# Nanobody variants against a DUF2442 domain-containing protein

The target is a DUF2442 domain-containing protein from the Terrabacteria group.

Target sequence: MYIIDGIAYAGEQKPALRVSGVRPLDDFRLWVRFSTGETKIFDCKPLFKLPIFAPLRTPETFHSVYIDYGVVTWMGGTIDIAPETLYDGGAPVQEASPA

Starting nanobody (VHH), numbered sequentially along the chain: EVQLLESGGGEVQPGGSLRLSCAASGSIFRLVSSSWYRQAPGKQREWVSTISTGGSTRYAESVKGRFTISRDNAKNTLYLQMSSLRAEDTAVYYCARIYESVSDPTDREMYWGQGTLVTVKP

Every structure and every change in binding reported here is a computed prediction, not a measurement.

## Step 1: F29G

Binder Phe29, in CDR1, has no stable contact with the target. F29G is evaluated for its predicted effect on binding, and the call is favorable. Gly29 makes no lasting contact either, so the interface does not explain the gain. Glycine may let the loop settle differently. This variant becomes the parent for the next mutation.

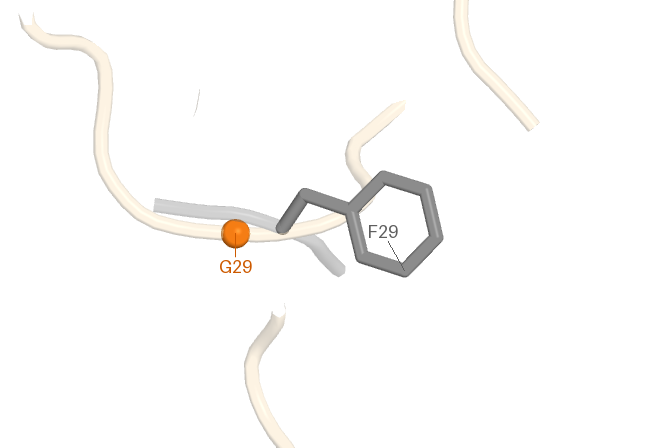
F29G, with no target residue near enough to draw; close-ups show the old side chain in gray, the new one in orange and target residues in blue. Throughout, dashed lines are the polar contacts of just the one model drawn; the description keeps to bonds found in a majority of the models.

## Step 2: R58Y+R108W

Binder Arg58, in CDR2, rests against target Thr58 and hydrogen-bonds to Thr61. Binder Arg108, in CDR3, lies against target Pro24, Val65 and Tyr66, hydrogen-bonds to the backbone of His63 and Val65, and pairs its own backbone with that of Ile67.

Predicted affinity after R58Y+R108W stands far below the parent's. The variant cannot be placed reliably on the target. Tryptophan probably cannot reproduce arginine's hydrogen bonds, but this step does not separate the two mutations. The parent stays.

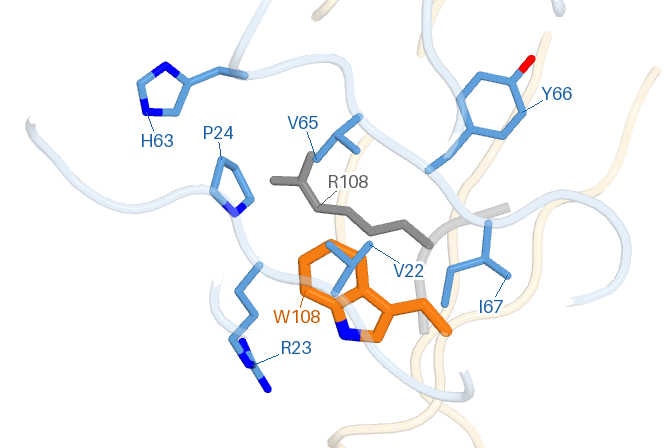
R108W, with target residues including Pro24, His63, Val65 and Tyr66.

## Step 3: S56M

Binder Ser56, in CDR2, hydrogen-bonds to Glu60 in a target helix. The binder with S56M is predicted to be a hit comparable to the parent. Met56 leans against Glu60 instead, which suggests a roughly even trade of a hydrogen bond for packing. The mutation is not carried forward.

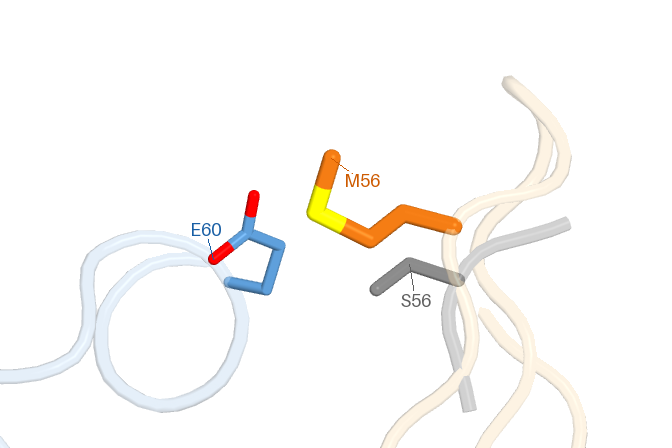
S56M beside target Glu60.

## Step 4: M110Y

Binder Met110, in CDR3, sits against target Tyr66 and Gly76. The computed call on M110Y is strongly unfavorable. No dependable bound arrangement emerges. A flexible methionine likely fits this space in a way that a broad, rigid ring cannot. Met110 is kept.

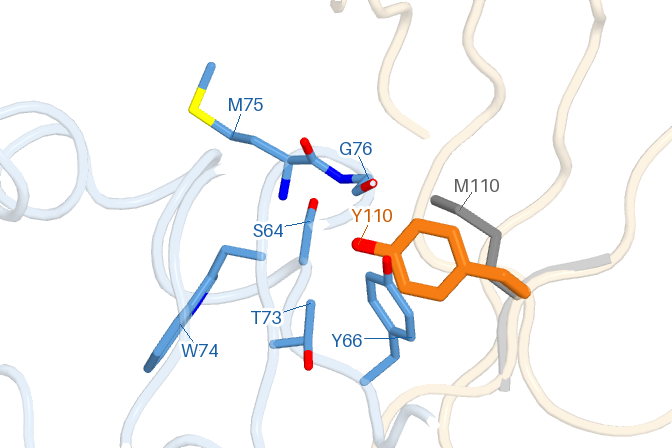
M110Y overlaid on the parent's pose, near target Ser64, Tyr66 and Thr73 to Gly76.

## Step 5: R108G

This mutation removes the binder side chain that lies along target Pro24, Val65 and Tyr66 and bonds to the backbone of His63 and Val65. Expected affinity after R108G falls far below the parent's, and the binding geometry becomes uncertain. Glycine could in principle still pair with the backbone of target Ile67, so the arginine side chain itself appears to matter. The parent is unchanged.

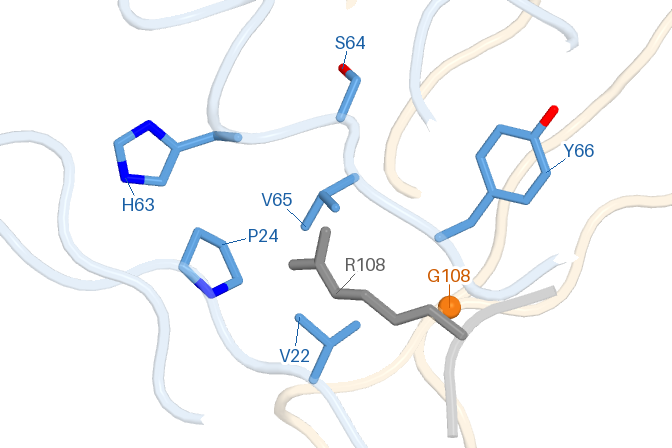
R108G overlaid on the parent's pose, near target Pro24 and His63 to Tyr66.

## Step 6: I98L

Binder Ile98, in CDR3, packs against target Ser64 and Tyr66. The binder with I98L is modelled as a hit on a par with the parent. Leu98 only grazes target His63 to Tyr66, and the framework contacts rearrange. Binder Tyr37 loses its packing and hydrogen bond with target Gly76, binder Trp47 exchanges target Met75 for Thr58 and Glu60, and binder Gln44 reaches target Thr78. The new contacts may offset those lost. Ile98 stays.

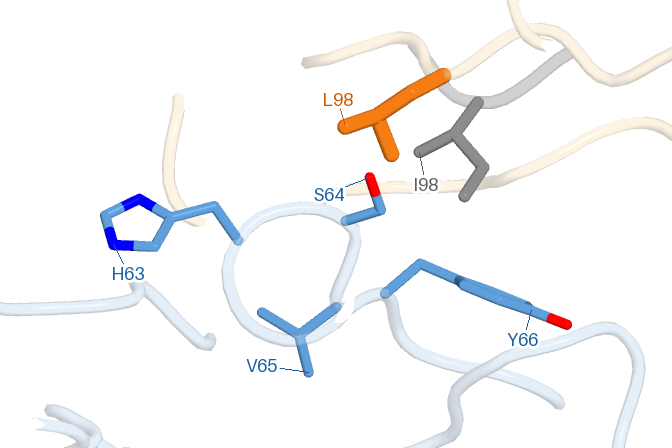
I98L beside target His63, Ser64, Val65 and Tyr66.

## Step 7: T106I

Binder Thr106, in CDR3, nestles against target Gly21 and Trp31, pairs backbone to backbone with Val22, and hydrogen-bonds to Arg33, all in strands. T106I is evaluated, and the prediction is strongly unfavorable. The complex is too uncertain for contacts to be read. Isoleucine keeps threonine's branching but replaces its hydroxyl with a larger nonpolar group, so a lost hydrogen bond and crowding are both plausible. The mutation is dropped.

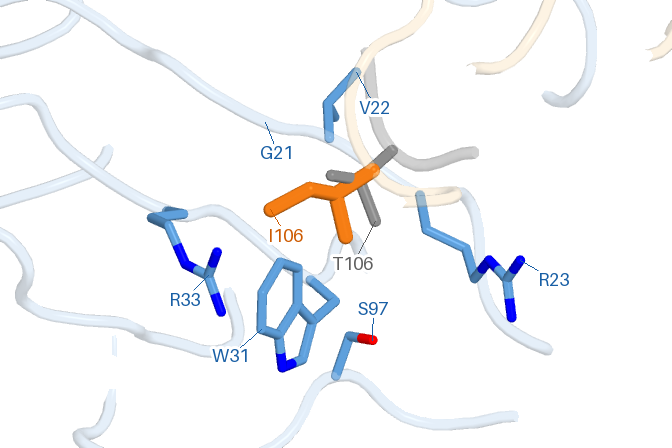
T106I, with target residues including Gly21, Val22, Trp31 and Arg33.

## Step 8: R58T+S103D

Binder Arg58 contacts target Thr58 and Thr61, while binder Ser103, in CDR3, has no consistent partner. Predicted affinity after R58T+S103D stands above the parent's.

The binder's new Thr58 only brushes target Thr58, Glu60 and Thr61, and binder Asp103 makes no stable contact. Elsewhere, binder Ser33 gains a hydrogen bond to target Ser64, and binder Ser56 now packs against target Glu60. A shorter residue at binder position 58 may let CDR1 and CDR2 settle closer, but neither mutation can be credited alone. Both pass into the new parent.

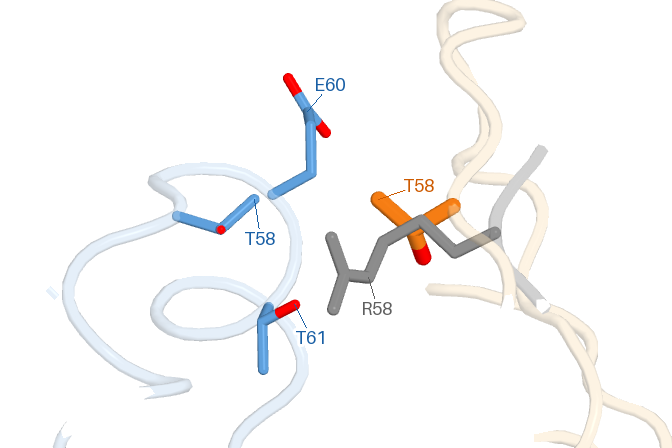
R58T on the binder, beside target Thr58, Glu60 and Thr61.

## Step 9: I98T

Binder Ile98 still rests on target Ser64 and Tyr66. The binder with I98T is predicted to be a much weaker hit than the parent, with no well-defined placement. Threonine is smaller and more polar. Since leucine is tolerated in step 6, the position seems to need a sizeable hydrophobic side chain. Ile98 is retained.

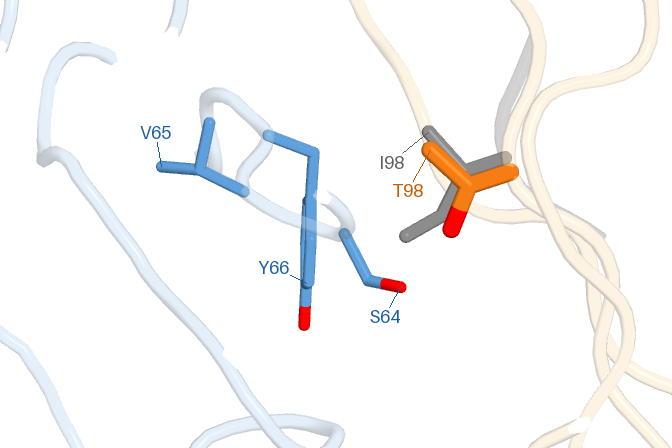
I98T beside target Ser64, Val65 and Tyr66.

## Step 10: R108N+M110I

Binder Arg108 bridges target Pro24 and the stretch from His63 to Ile67, and binder Met110 touches target Tyr66 and Gly76. The computed call on R108N+M110I is strongly unfavorable, and no trustworthy complex results. Asparagine is probably too short to make arginine's bonds, and branched isoleucine may fit poorly beside Tyr66, though their separate effects are unknown. Neither is kept.

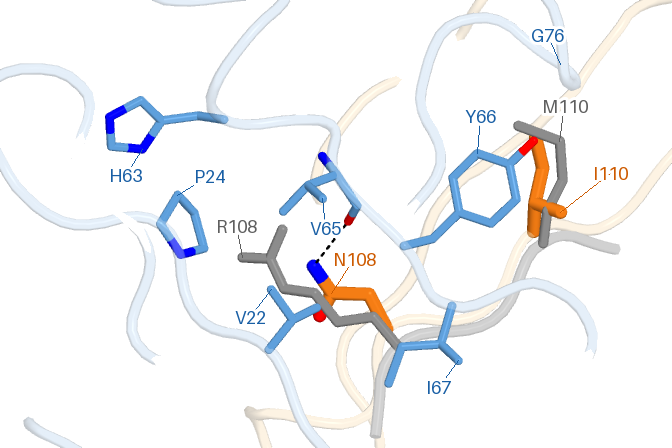
R108N+M110I, with target residues including Pro24, His63, Tyr66 and Gly76.

## Step 11: S33Q

Binder Ser33, in CDR1, hydrogen-bonds to Ser64 in a target loop. Modelled affinity after S33Q lies far below the parent's. Gln33 keeps a hydrogen bond to Ser64 and also packs against it, but binder Arg108 loses its packing against target Val65. The longer side chain may push the surfaces apart, although so small a change in contacts does not fully explain the loss. Ser33 stays.

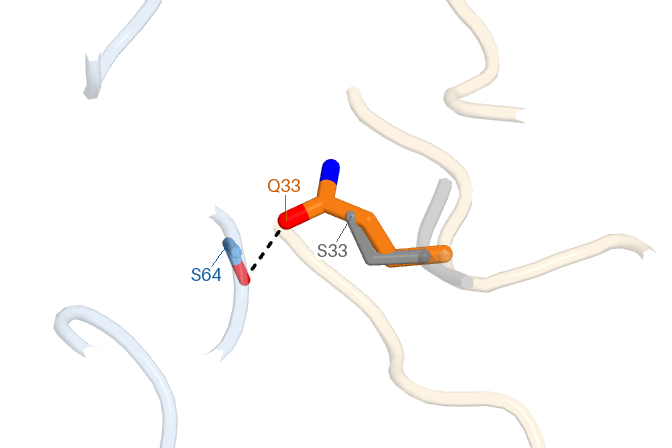
S33Q beside target Ser64.

## Step 12: R108K

Lysine retains the charge of binder Arg108, which bonds to the target backbone at His63 and Val65 and lies against Pro24, Val65 and Tyr66. The binder with R108K is expected to be a far weaker hit than the parent. Its position on the target is unresolved. Charge alone appears insufficient: arginine's flat guanidinium group can donate hydrogen bonds over a wider span than lysine's single amine. The parent stands.

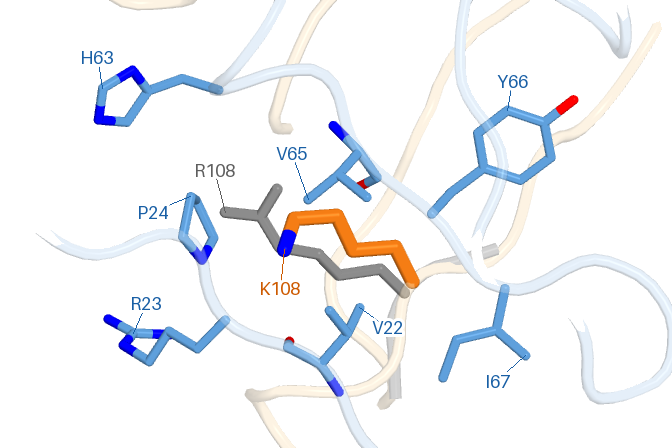
R108K overlaid on the parent's pose, near target Pro24, His63 and Val65 to Ile67.

## Step 13: E100Y

Binder Glu100, in CDR3, makes only glancing contact with target Arg23. E100Y is assessed for its predicted effect on binding, and the call is strongly unfavorable. No reliable binding mode is found, which the slight original contact does not explain. Glutamate may offer longer-range attraction to Arg23, or tyrosine may disturb the loop's shape. Glu100 is kept.

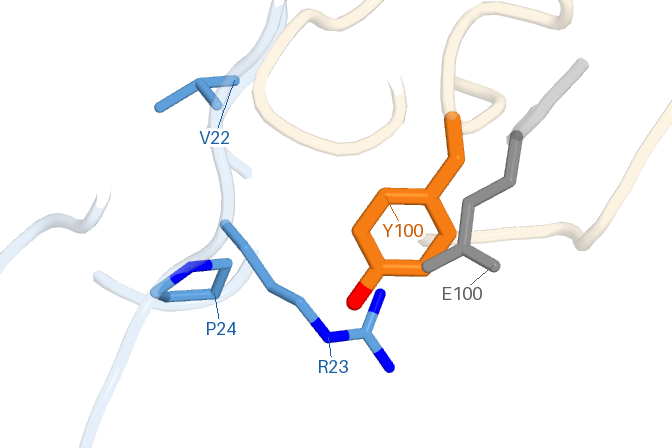
E100Y overlaid on the parent's pose, near target Val22, Arg23 and Pro24.

## Step 14: D104Y

Binder Asp104, in CDR3, forms a salt bridge with target Arg33. Computed affinity after D104Y stands far below the parent's. Tyr104 finds no lasting partner. Binder Asp107 takes over the bridge to Arg33, and binder Thr106 adds packing against target Val22. These apparently fail to compensate, suggesting that the placement of the acidic group matters. The mutation is discarded.

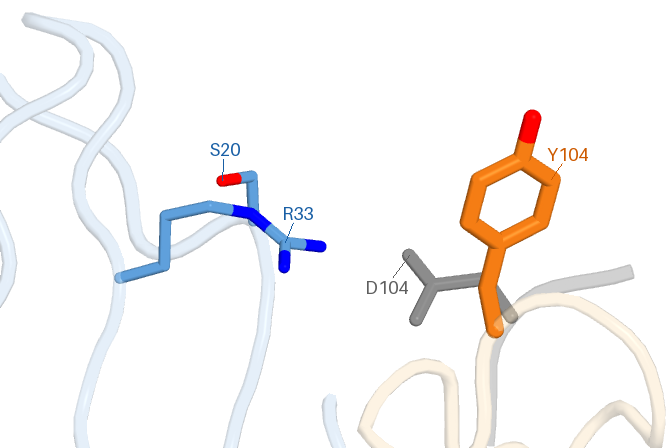
D104Y with target Ser20 and Arg33.

## Step 15: E109R

Binder Glu109, in CDR3, lightly brushes target Tyr66 and Ile67. The binder with E109R is predicted to be a stronger hit than the parent. Arg109 skims the same two residues, so direct contacts do not account for the gain. The charge reversal may suit a target that is acidic overall. This variant becomes the parent.

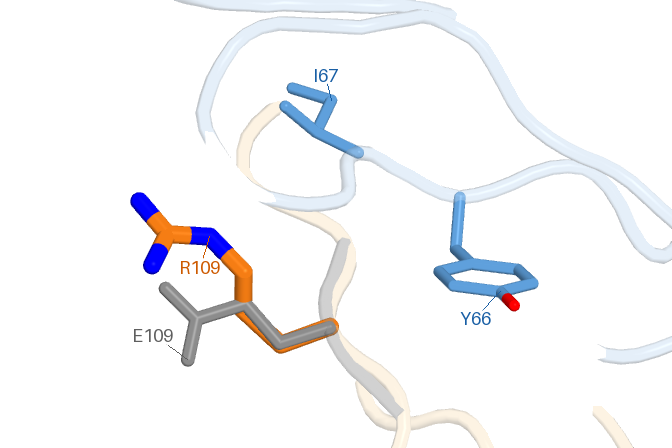
E109R beside target Tyr66 and Ile67.

## Step 16: T58Y+D107V

Binder Thr58 just reaches target Thr58 and Glu60, and binder Asp107, in CDR3, grazes target Ser20. The prediction for T58Y+D107V is strongly unfavorable.

Tyr58 packs against target Thr58 and Glu60, while Val107 has only marginal contact with target Ser20 and Arg33. Binder Ser33 loses its bond to target Ser64, and binder Ser56 its packing against target Glu60. These are the contacts gained in step 8, consistent with bulk at binder position 58 holding the loops away, but losing Asp107 may also contribute. Neither mutation is carried forward.

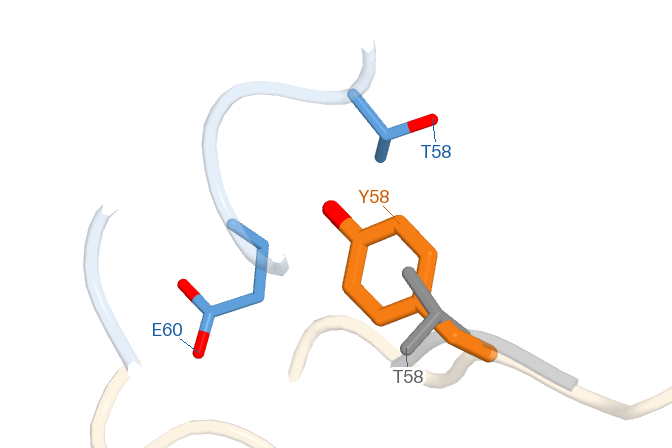
T58Y on the binder, beside target Thr58 and Glu60.

## Step 17: R108F+M110V

Binder Arg108 retains its packing and hydrogen bonds across target Pro24, His63 and Val65 to Ile67, and binder Met110 rests on target Tyr66. Predicted affinity after R108F+M110V is far below the parent's, with no dependable bound structure. Phenylalanine's ring cannot donate arginine's hydrogen bonds, and valine may be too short to reach Tyr66. Either or both could be responsible. The parent is retained.

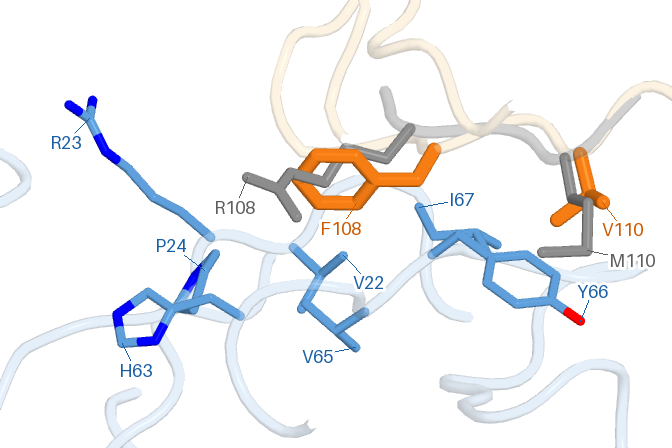
R108F+M110V overlaid on the parent's pose, near target Pro24, His63 and Val65 to Ile67.

## F29G+R58T+S103D+E109R

The best-ranked design carries the mutations of steps 1, 8 and 15. It is predicted to bind far better than the starting nanobody, and its interface is modelled with confidence.

Final sequence: EVQLLESGGGEVQPGGSLRLSCAASGSIGRLVSSSWYRQAPGKQREWVSTISTGGSTTYAESVKGRFTISRDNAKNTLYLQMSSLRAEDTAVYYCARIYESVDDPTDRRMYWGQGTLVTVKP

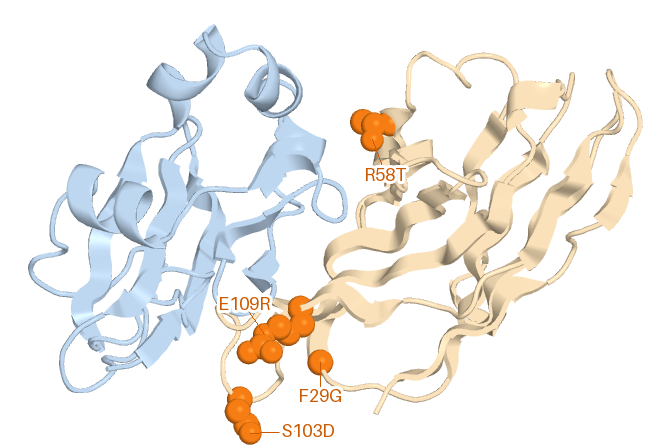
The whole final complex, with the target in pale blue, the binder in pale orange and side chains that differ from the start as orange spheres.

## What this target wants from a binder

The predictions favor an interface carried mainly by CDR3. Arginine at binder position 108 both packs against the target and bonds to its backbone, and every variant replacing it fares far worse, even with lysine. Position 106 suits a small, hydroxyl-bearing threonine, and position 104 an aspartate facing target Arg33. Around target Tyr66, the preference is for isoleucine or leucine at binder position 98 and flexible methionine at 110. The binder's framework aromatics Tyr37, Trp47 and Trp112 cover the target loop at Met75 and Gly76, though they are not varied here.

At the binder's periphery, the predictions favor small residues: serine at 33, glycine at 29 and threonine at 58, the last tested only alongside Asp103. They also favor Glu100 and Arg109 despite their slight contacts, while position 56 accepts serine or methionine. They argue against tyrosine at 100, 104 or 110, threonine at 98, isoleucine at 106, glutamine at 33, and Tyr58 combined with Val107. Extra local packing does not by itself improve predicted binding, particularly when contacts elsewhere are lost.